# An antibody Fv against an anti-sigma factor antagonist

The target was an anti-sigma factor antagonist from Actinomycetes.

Target sequence: MTGTPFSVTTRTAGGGAVVTVEGELDLATAPRLRAGVAALVLKPGQVLVVDLAGVTFCDSSGISALIAARNVAEAAGAAVGLAAVPARLSRTFGLIGLADFFPTYPSAEDAFGD

Starting Fv, with each chain numbered sequentially: VH: QVQLQESGPGLVKPSETLSLTCTVSGFSDEEDYWHWVRQAPGKGLEWLGVIDDDGETEYNTPFTSRLTISVDTSKNQFSLKLSSVTAADTAVYYCARRDEGSPKHWGQGTLVTVSS VL: EIVLTQSPDFQSVTPKEKVTITCRASQSVWLILHWYQQKPDQSPKLLIKHSSNLVSGIPSRFSGSGSGTDFTLTINSLEAEDAATYYCQQMFQLPKTFGQGTKLEIK

The predicted pose of the binder on its target:
């Protein structure tokens, strides 16, 4: 099945950064998410949001990249969150207990409060 | 309080199908994952598989051709069927319910012996 | 599949002593590693979730630590009732797997 081409895009927001991921997040593509996050400059008190609305598949390599994003945020004194987690992926996260380690939000804007 | 109880025949003949039911009591509104785990006499724990409330399953690799897990939410039950059993399938079978990412609520277990 | 290797397989211990049990994963399971206690003829009981989070109702003498591939369960000041078999379990990757078990007996 040819799905959405994989992409990682980033933007700054008043409270931190949003990394938007589209397509299949797997062994071949996870390095691009890692690289996108590594290029960010985060400050203490900010929030890194990974927007997963466009993600159609995520395996253990993708999960490891999300963990790496969490580690980057924590090293900078920033918080991390996941936005718009698709229902199928949310089931996987619930099964392995990943939600205990990542706050989730309906949208990236919800992650910044107010 | 959630409680789980396994039930089914304690003796199954080789080549036949082992069939067990787990009955859940106590109300819960949480999304649930229902596991089957077994333990051969004197041995360690072996995870068999999981089913969610929507009936989606994942099975341990050696069992993918023989194992069926199903759920009946109207009866608060989920079931295990293991086909073509041999003596190696003799074990205590446990059902378990996930809480906070890990199985927290376990049934008491039921011994199933595979013997002629 | 991820293989979990516990050490030791068996230990005879004196009450009030500190006991350490290790679990090594064949590949990283990050923090998704759980510890169970099983007494004879009983079902397993969850002690520690996510490497270090003590489950409500479990005595504080139990603690867990580690991440990635190396994990430790510690019992500070062992009590007689702690005689049991202890298992680690990973849930990071399917199939979910258990360690082979560590049996503790009281001297």
């Amino acid at each position: 099945m040819t799905g959405t081409p994989f992409s990682v895009t980033t933007r700054t927001a008043g409270g931190g950064a949003v990394v938007t991921v589209e397509g299949e997040l797997d062994l071949a593509t996870a390095p691009r998410l890692r690289a996108g996050v590594a290029a960010l400059v985060l400050k203490p008190g900010q929030v890194l949001v990974v927007d997963l609305a466009g993600v159609t598949f995520c395996d253990s390599s993708g999960i490891s990249a999300l963990i790496a994003a969490r580690n980057v945020a924590e090293a900078a004194g920033a918080a991390v969150g996941l936005a718009a987690v698709p229902a199928r992926l949310s089931r996987t996260f619930g099964l392995i207990g990943l939600a205990d380690f990542f706050p989730t939000y309906p949208s990236a804007e919800d992650a910044f409060g107010d | 309080q959630v409680q789980l109880q396994e039930s089914g025949p304690g003796l199954v003949k080789p080549s036949e199908t082992l069939s067990l039911t787990c009955t859940v009591s106590g109300f819960s509104d949480e999304e649930d994952y229902w596991h089957w785990v077994r333990q051969a006499p004197g041995k360690g724990l072996e995870w068999l598989g999981v089913i969610d409330d929507d009936g989606e399953t994942e099975y341990n690799t050696p069992f993918t051709s023989r194992l069926t897990i199903s759920v009946d939410t109207s009866k608060n039950q989920f079931s295990l069927k293991l086909s073509s059993v041999t003596a190696a399938d003799t074990a205590v079978y446990y059902c378990a319910r996930r809480d906070e990412g890990s199985p927290k609520h376990w049934g008491q277990g039921t011994l199933v012996t595979v013997s002629s | 599949e991820i293989v979990l290797t516990q050490s030791p397989d068996f230990q005879s211990v004196t009450p009030k002593e500190k006991v350490t049990i290790t679990c090594r994963a064949s590949q990283s399971v990050w923090l998704i590693l759980h510890w169970y206690q099983q007494k004879p003829d009983q079902s397993p009981k969850l002690l520690i979730k996510h490497s270090s989070n003590l489950v409500s109702g479990i005595p504080s003498r139990f603690s867990g630590s580690g991440s990635g591939t190396d994990f430790t369960l510690t019992i500070n000041s062992l009590e007689a009732e702690d005689a049991a078999t202890y298992y680690c379990q990973q849930m990071f990757q399917l199939p979910k797997t258990f360690g082979q078990g560590t049996k503790l007996e009281i001297k």

Nothing here was measured; every structure and outcome was predicted.

## The heavy chain around target Arg91 and Leu95

The first design, with phenylalanine in place of heavy-chain Tyr33 and aspartate in place of heavy-chain Glu58, surpassed the starting Fv in predicted binding and became the current lead. Phe33 gave up a hydrogen bond to the backbone of target Arg91 but still lay against Arg91, Gly94 and Leu95. Asp58 formed a salt bridge with Arg91 that the longer glutamate had lacked. Either change could have supplied the gain.

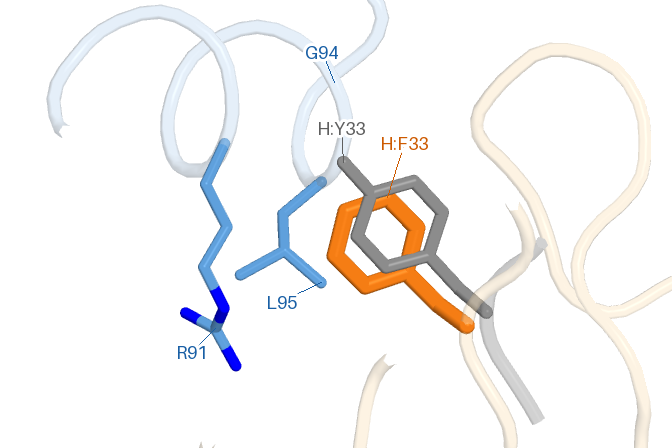
Phenylalanine (orange) in place of heavy-chain Tyr33 (gray), with target Arg91, Gly94 and Leu95 (blue). Dashes in these pictures mark polar contacts in a single prediction; the text follows the consensus of the predictions, so the two can differ.

Tyrosine in place of heavy-chain Asp52, with arginine in place of light-chain His50, yielded a binder predicted to grip less firmly than the current lead. Tyr52 touched target Arg91 and Leu95 but, being neutral, could not keep the salt bridge to Arg91. Arg50 lost the histidine's contacts with target Asp100 and Phe101.

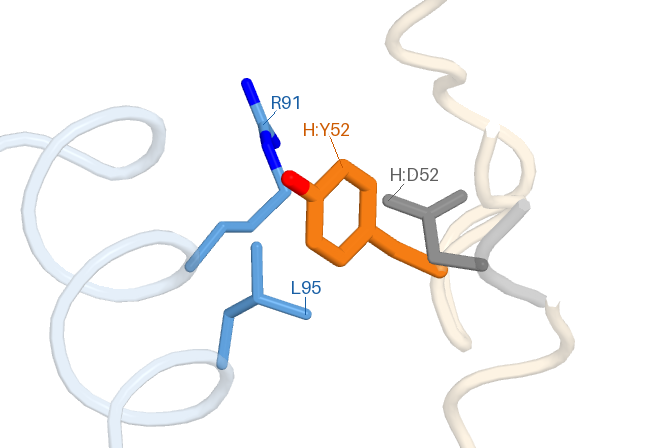
Tyrosine in place of heavy-chain Asp52, with target Arg91 and Leu95.

When the binder carried serine in place of heavy-chain Glu56 and leucine in place of heavy-chain Gly101, its computed affinity fell. Ser56 kept a backbone hydrogen bond to target Arg91 but lost the salt bridge, a plausible cost. Leu101 lost the glycine's faint contact with target Leu95 and Gly97.

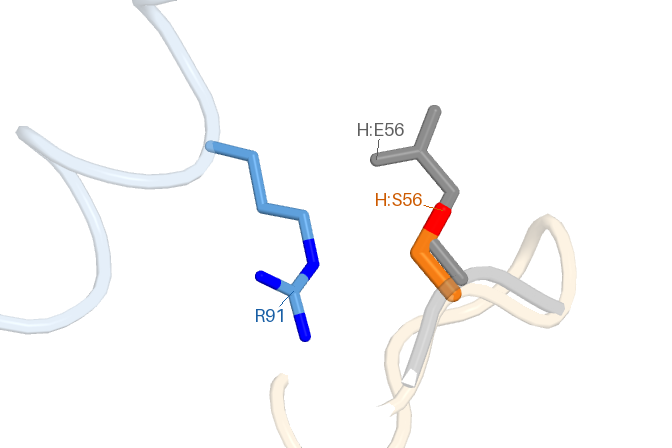
Serine in place of heavy-chain Glu56, with target Arg91.

With tyrosine in place of heavy-chain Asp58 and serine in place of heavy-chain Arg98, the modelled interaction was about as favourable, and the current lead stayed. Tyr58 traded the salt bridge with target Arg91 for a brush with Thr92, while Ser98 lost a marginal contact with target Gly94. Perhaps that bridge was dispensable, or removing Arg98 offset its loss.

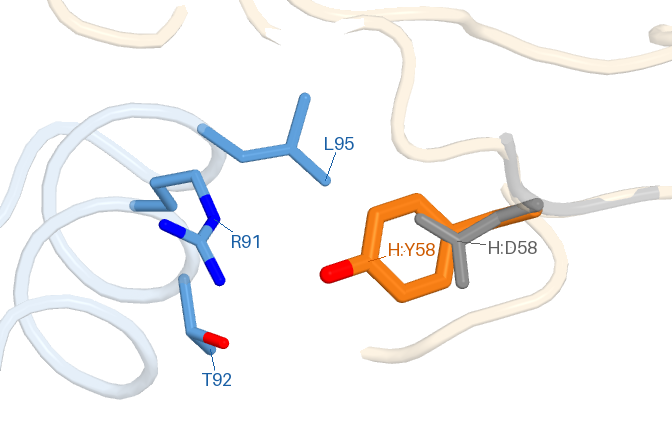
Tyrosine in place of heavy-chain Asp58, with target Arg91, Thr92 and Leu95.

Predicted binding by the design with glycine in place of heavy-chain Phe33 and alanine in place of heavy-chain Gly101 trailed that of the current lead. Where the ring had covered target Arg91, Gly94 and Leu95, Gly33 only grazed Leu95, probably leaving nonpolar surface exposed. Ala101 found no stable partner.

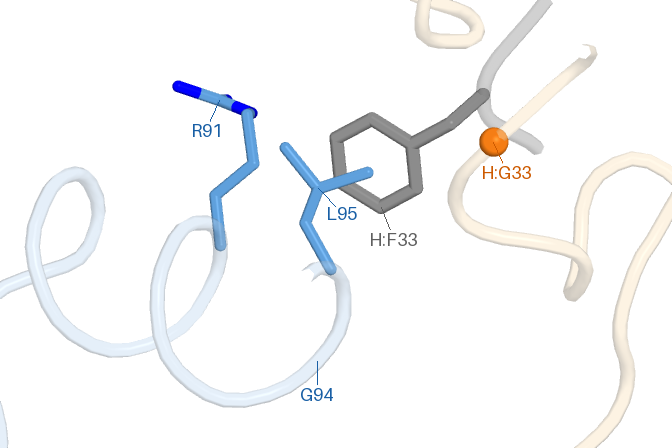
Glycine in place of heavy-chain Phe33, with target Arg91, Gly94 and Leu95.

## Loops near target Gly94 to Phe101

Arginine in place of heavy-chain Thr57, with tryptophan in place of light-chain Ile32, produced a binder expected to hold far less firmly than the current lead. Thr57 had skimmed target Arg91, and Ile32 had rested on target Phe101. The new complex could not be modelled reliably, so charge repulsion and crowding remained only guesses at the cause.

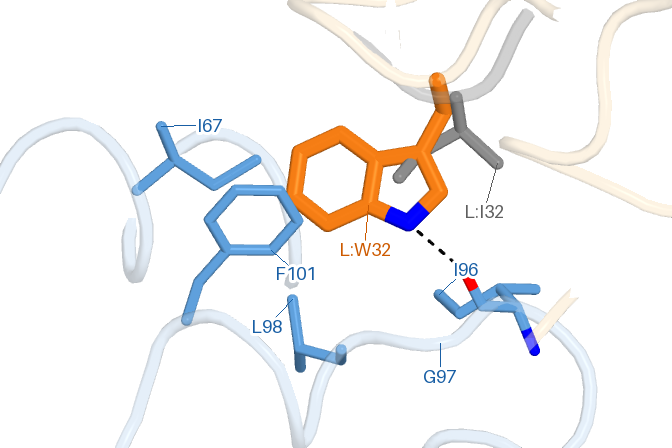
Tryptophan in place of light-chain Ile32, with target Ile67, Ile96, Gly97, Leu98 and Phe101.

When the binder carried glycine in place of heavy-chain Ser102, its predicted affinity held about steady, and the change was not kept. Neither residue made lasting contact with the target, which probably explained the indifference.

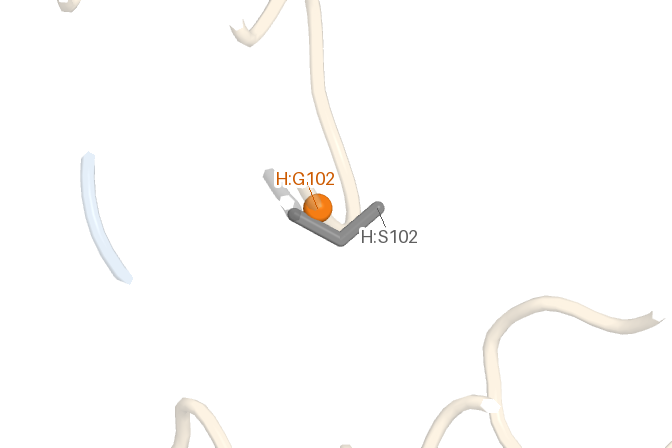
Glycine in place of heavy-chain Ser102, with no target residue close enough to draw.

With asparagine in place of heavy-chain Arg98 and lysine in place of heavy-chain Glu100, the modelled interaction was more favourable, and this design became the current lead. Arg98 had only grazed target Gly94, whereas the compact amide of Asn98 hydrogen-bonded to the backbone of target Leu95. Lys100 exchanged a faint contact with target Asp100 for one with Gly97. Light-chain His50 gained a hydrogen bond to the backbone of target Ile96, and light-chain Met91 met Leu95, suggesting a closer fit around this helix end.

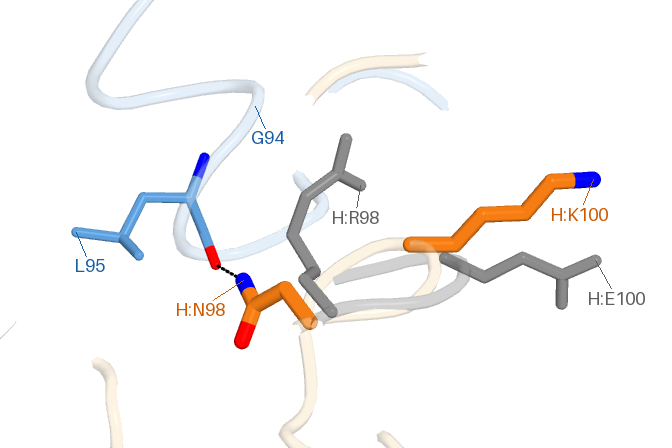
Asparagine and lysine in place of heavy-chain Arg98 and Glu100, with target Gly94 and Leu95.

## Aromatic side chains on both chains

Computed binding with serine in place of heavy-chain Phe33 fell short of the current lead's. The small polar side chain lost the ring's packing on target Arg91 and Gly94 and scarcely reached Leu95. Heavy-chain Val50 and light-chain Met91 also came away from Leu95, so the ring appeared to support a hydrophobic cluster around it.

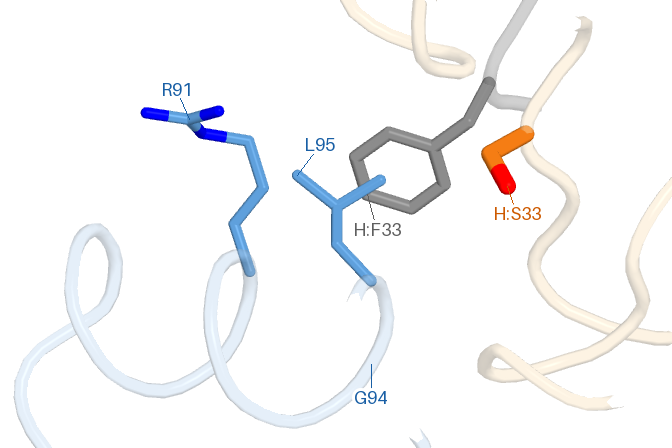
Serine in place of heavy-chain Phe33, with target Arg91, Gly94 and Leu95.

Leucine in place of both heavy-chain His35 and light-chain Trp30 gave a weaker predicted grip than the current lead had. Trp30 had spanned target Ile67, Leu98 and Phe101; Leu30 sat against Ile63, Ser64 and Ile67, apparently too small to bridge the same patch. Leu35 lost a slight contact with target Leu95.

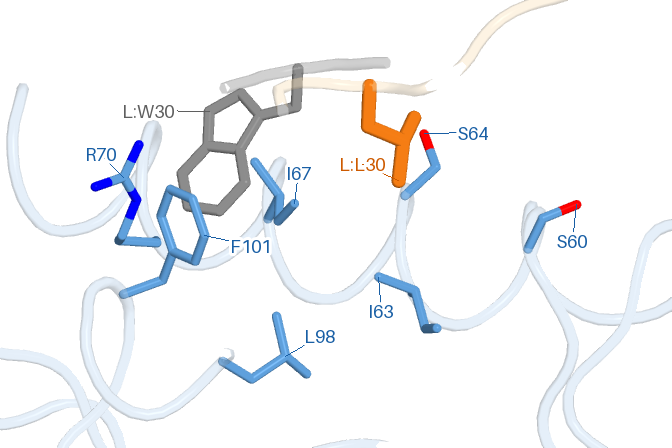
Leucine in place of light-chain Trp30, with target Ile63, Ser64, Ile67, Leu98 and Phe101.

When the binder carried phenylalanine in place of light-chain Trp30 and leucine in place of light-chain Ile32, its expected affinity dropped. Phe30 lay on target Ser64 and Ile67, away from Leu98 and Phe101. Leu32 engaged target Phe101 more fully than isoleucine had, but heavy-chain Asn98 and light-chain His50 lost their hydrogen bonds to the target backbone. An aromatic ring alone seemed insufficient to replace tryptophan.

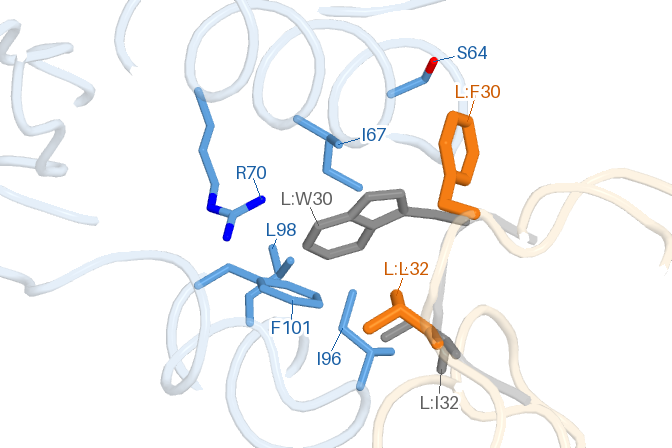
Phenylalanine and leucine in place of light-chain Trp30 and Ile32, with target Ser64, Ile67, Leu98 and Phe101.

With threonine in place of light-chain Phe92, the modelled interaction was disfavoured. The ring had covered target Ser60, Ile63 and Ile67 along one helix face, while threonine merely brushed Ile96. Light-chain Trp30 shifted onto the vacated surface and left target Phe101, suggesting that both rings were needed to cover this patch.

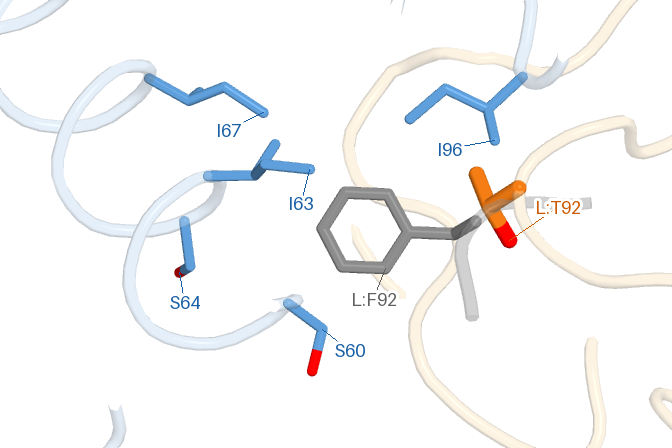
Threonine in place of light-chain Phe92, with target Ser60, Ile63, Ile67 and Ile96.

Predicted binding with asparagine in place of heavy-chain Gly101 and tyrosine in place of light-chain Trp30 lagged far behind the current lead's. Asn101 went beyond glycine's faint contacts, pressing on target Gly97 and hydrogen-bonding to Asp100. However, Tyr30 settled on target Ser64 and Ile67 without reaching Leu98 or Phe101, and heavy-chain Asn98 and light-chain His50 again lost their hydrogen bonds. These losses probably outweighed the new bond.

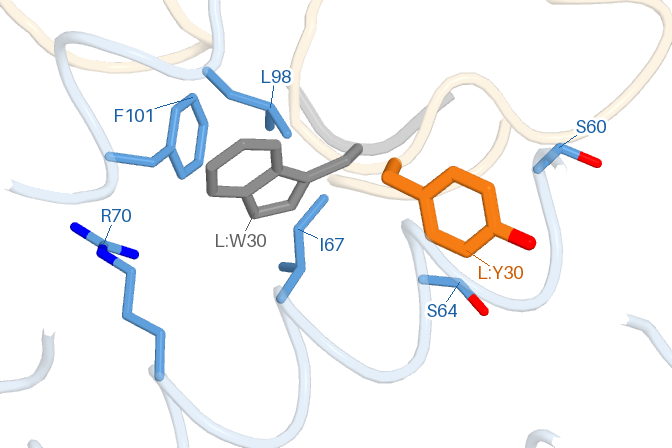
Tyrosine in place of light-chain Trp30, with target Ser64, Ile67, Leu98 and Phe101.

Isoleucine in place of heavy-chain Phe33, with glutamine in place of heavy-chain Glu56, yielded a binder computed to hold less tightly than the current lead. Branched Ile33 kept contact with target Leu95 but lacked the flat ring's reach to Arg91 and Gly94. Neutral Gln56 lost salt bridges to target Arg88 and Arg91, plus a backbone hydrogen bond. Either change could have been responsible.

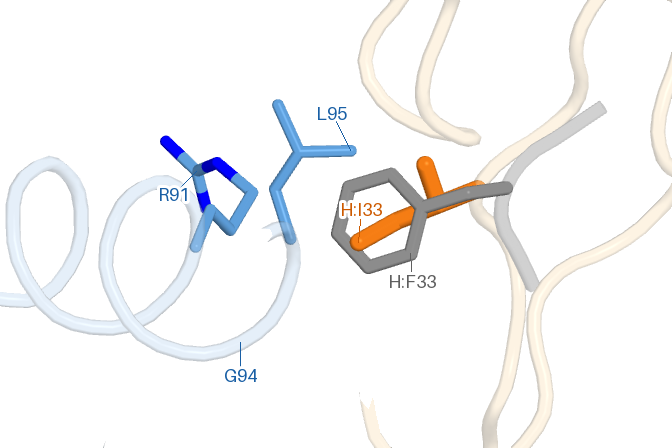
Isoleucine in place of heavy-chain Phe33, with target Arg91, Gly94 and Leu95.

## The heavy chain beside target Asp100

When the binder carried glutamate in place of heavy-chain Lys100, restoring the starting residue, its predicted affinity rose, and it became the current lead. Lysine had only skimmed target Gly97, while glutamate sat near target Asp100, where like charges should repel. The contacts did not explain this gain.

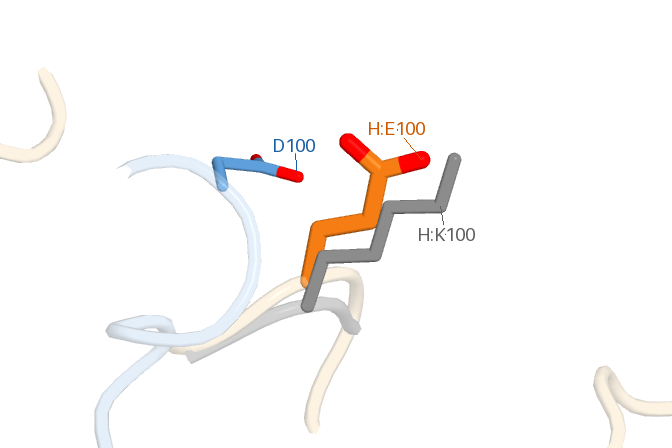
Glutamate in place of heavy-chain Lys100, with target Asp100.

## What this target wanted from a binder

That last design was the best overall: VH: QVQLQESGPGLVKPSETLSLTCTVSGFSDEEDFWHWVRQAPGKGLEWLGVIDDDGETDYNTPFTSRLTISVDTSKNQFSLKLSSVTAADTAVYYCARNDEGSPKHWGQGTLVTVSS VL: EIVLTQSPDFQSVTPKEKVTITCRASQSVWLILHWYQQKPDQSPKLLIKHSSNLVSGIPSRFSGSGSGTDFTLTINSLEAEDAATYYCQQMFQLPKTFGQGTKLEIK

It retained three heavy-chain changes, Phe33, Asp58 and Asn98, and was predicted to bind far better than the starting Fv, though its interface was modelled with only moderate confidence. Asn98 alone separated it from the first design and so accounted for the gain between them.

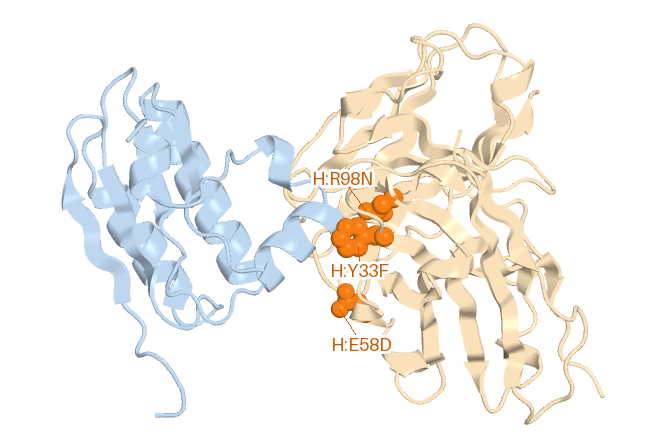
The whole final complex, with the target pale blue, the binder pale orange and the side chains that differed from the start as orange spheres.

The predictions favoured broad aromatic coverage: heavy-chain Phe33 over target Arg91, Gly94 and Leu95, light-chain Phe92 over target Ser60, Ile63 and Ile67, and light-chain Trp30 reaching from target Ile67 to Leu98 and Phe101. They also favoured acidic side chains at heavy-chain positions 52, 56 and, less clearly, 58 around target Arg91, although none was tested alone. The target backbone at Leu95 and Ile96 suited compact hydrogen-bond donors, supplied by heavy-chain Asn98 and light-chain His50.

The predictions argued against shrinking those three aromatics or neutralising heavy-chain Asp52 or Glu56. Enlarging heavy-chain Gly101 or light-chain Ile32 also looked risky. Among these warnings, only those for Phe33 and Phe92 rested on single changes; the others came from pairs.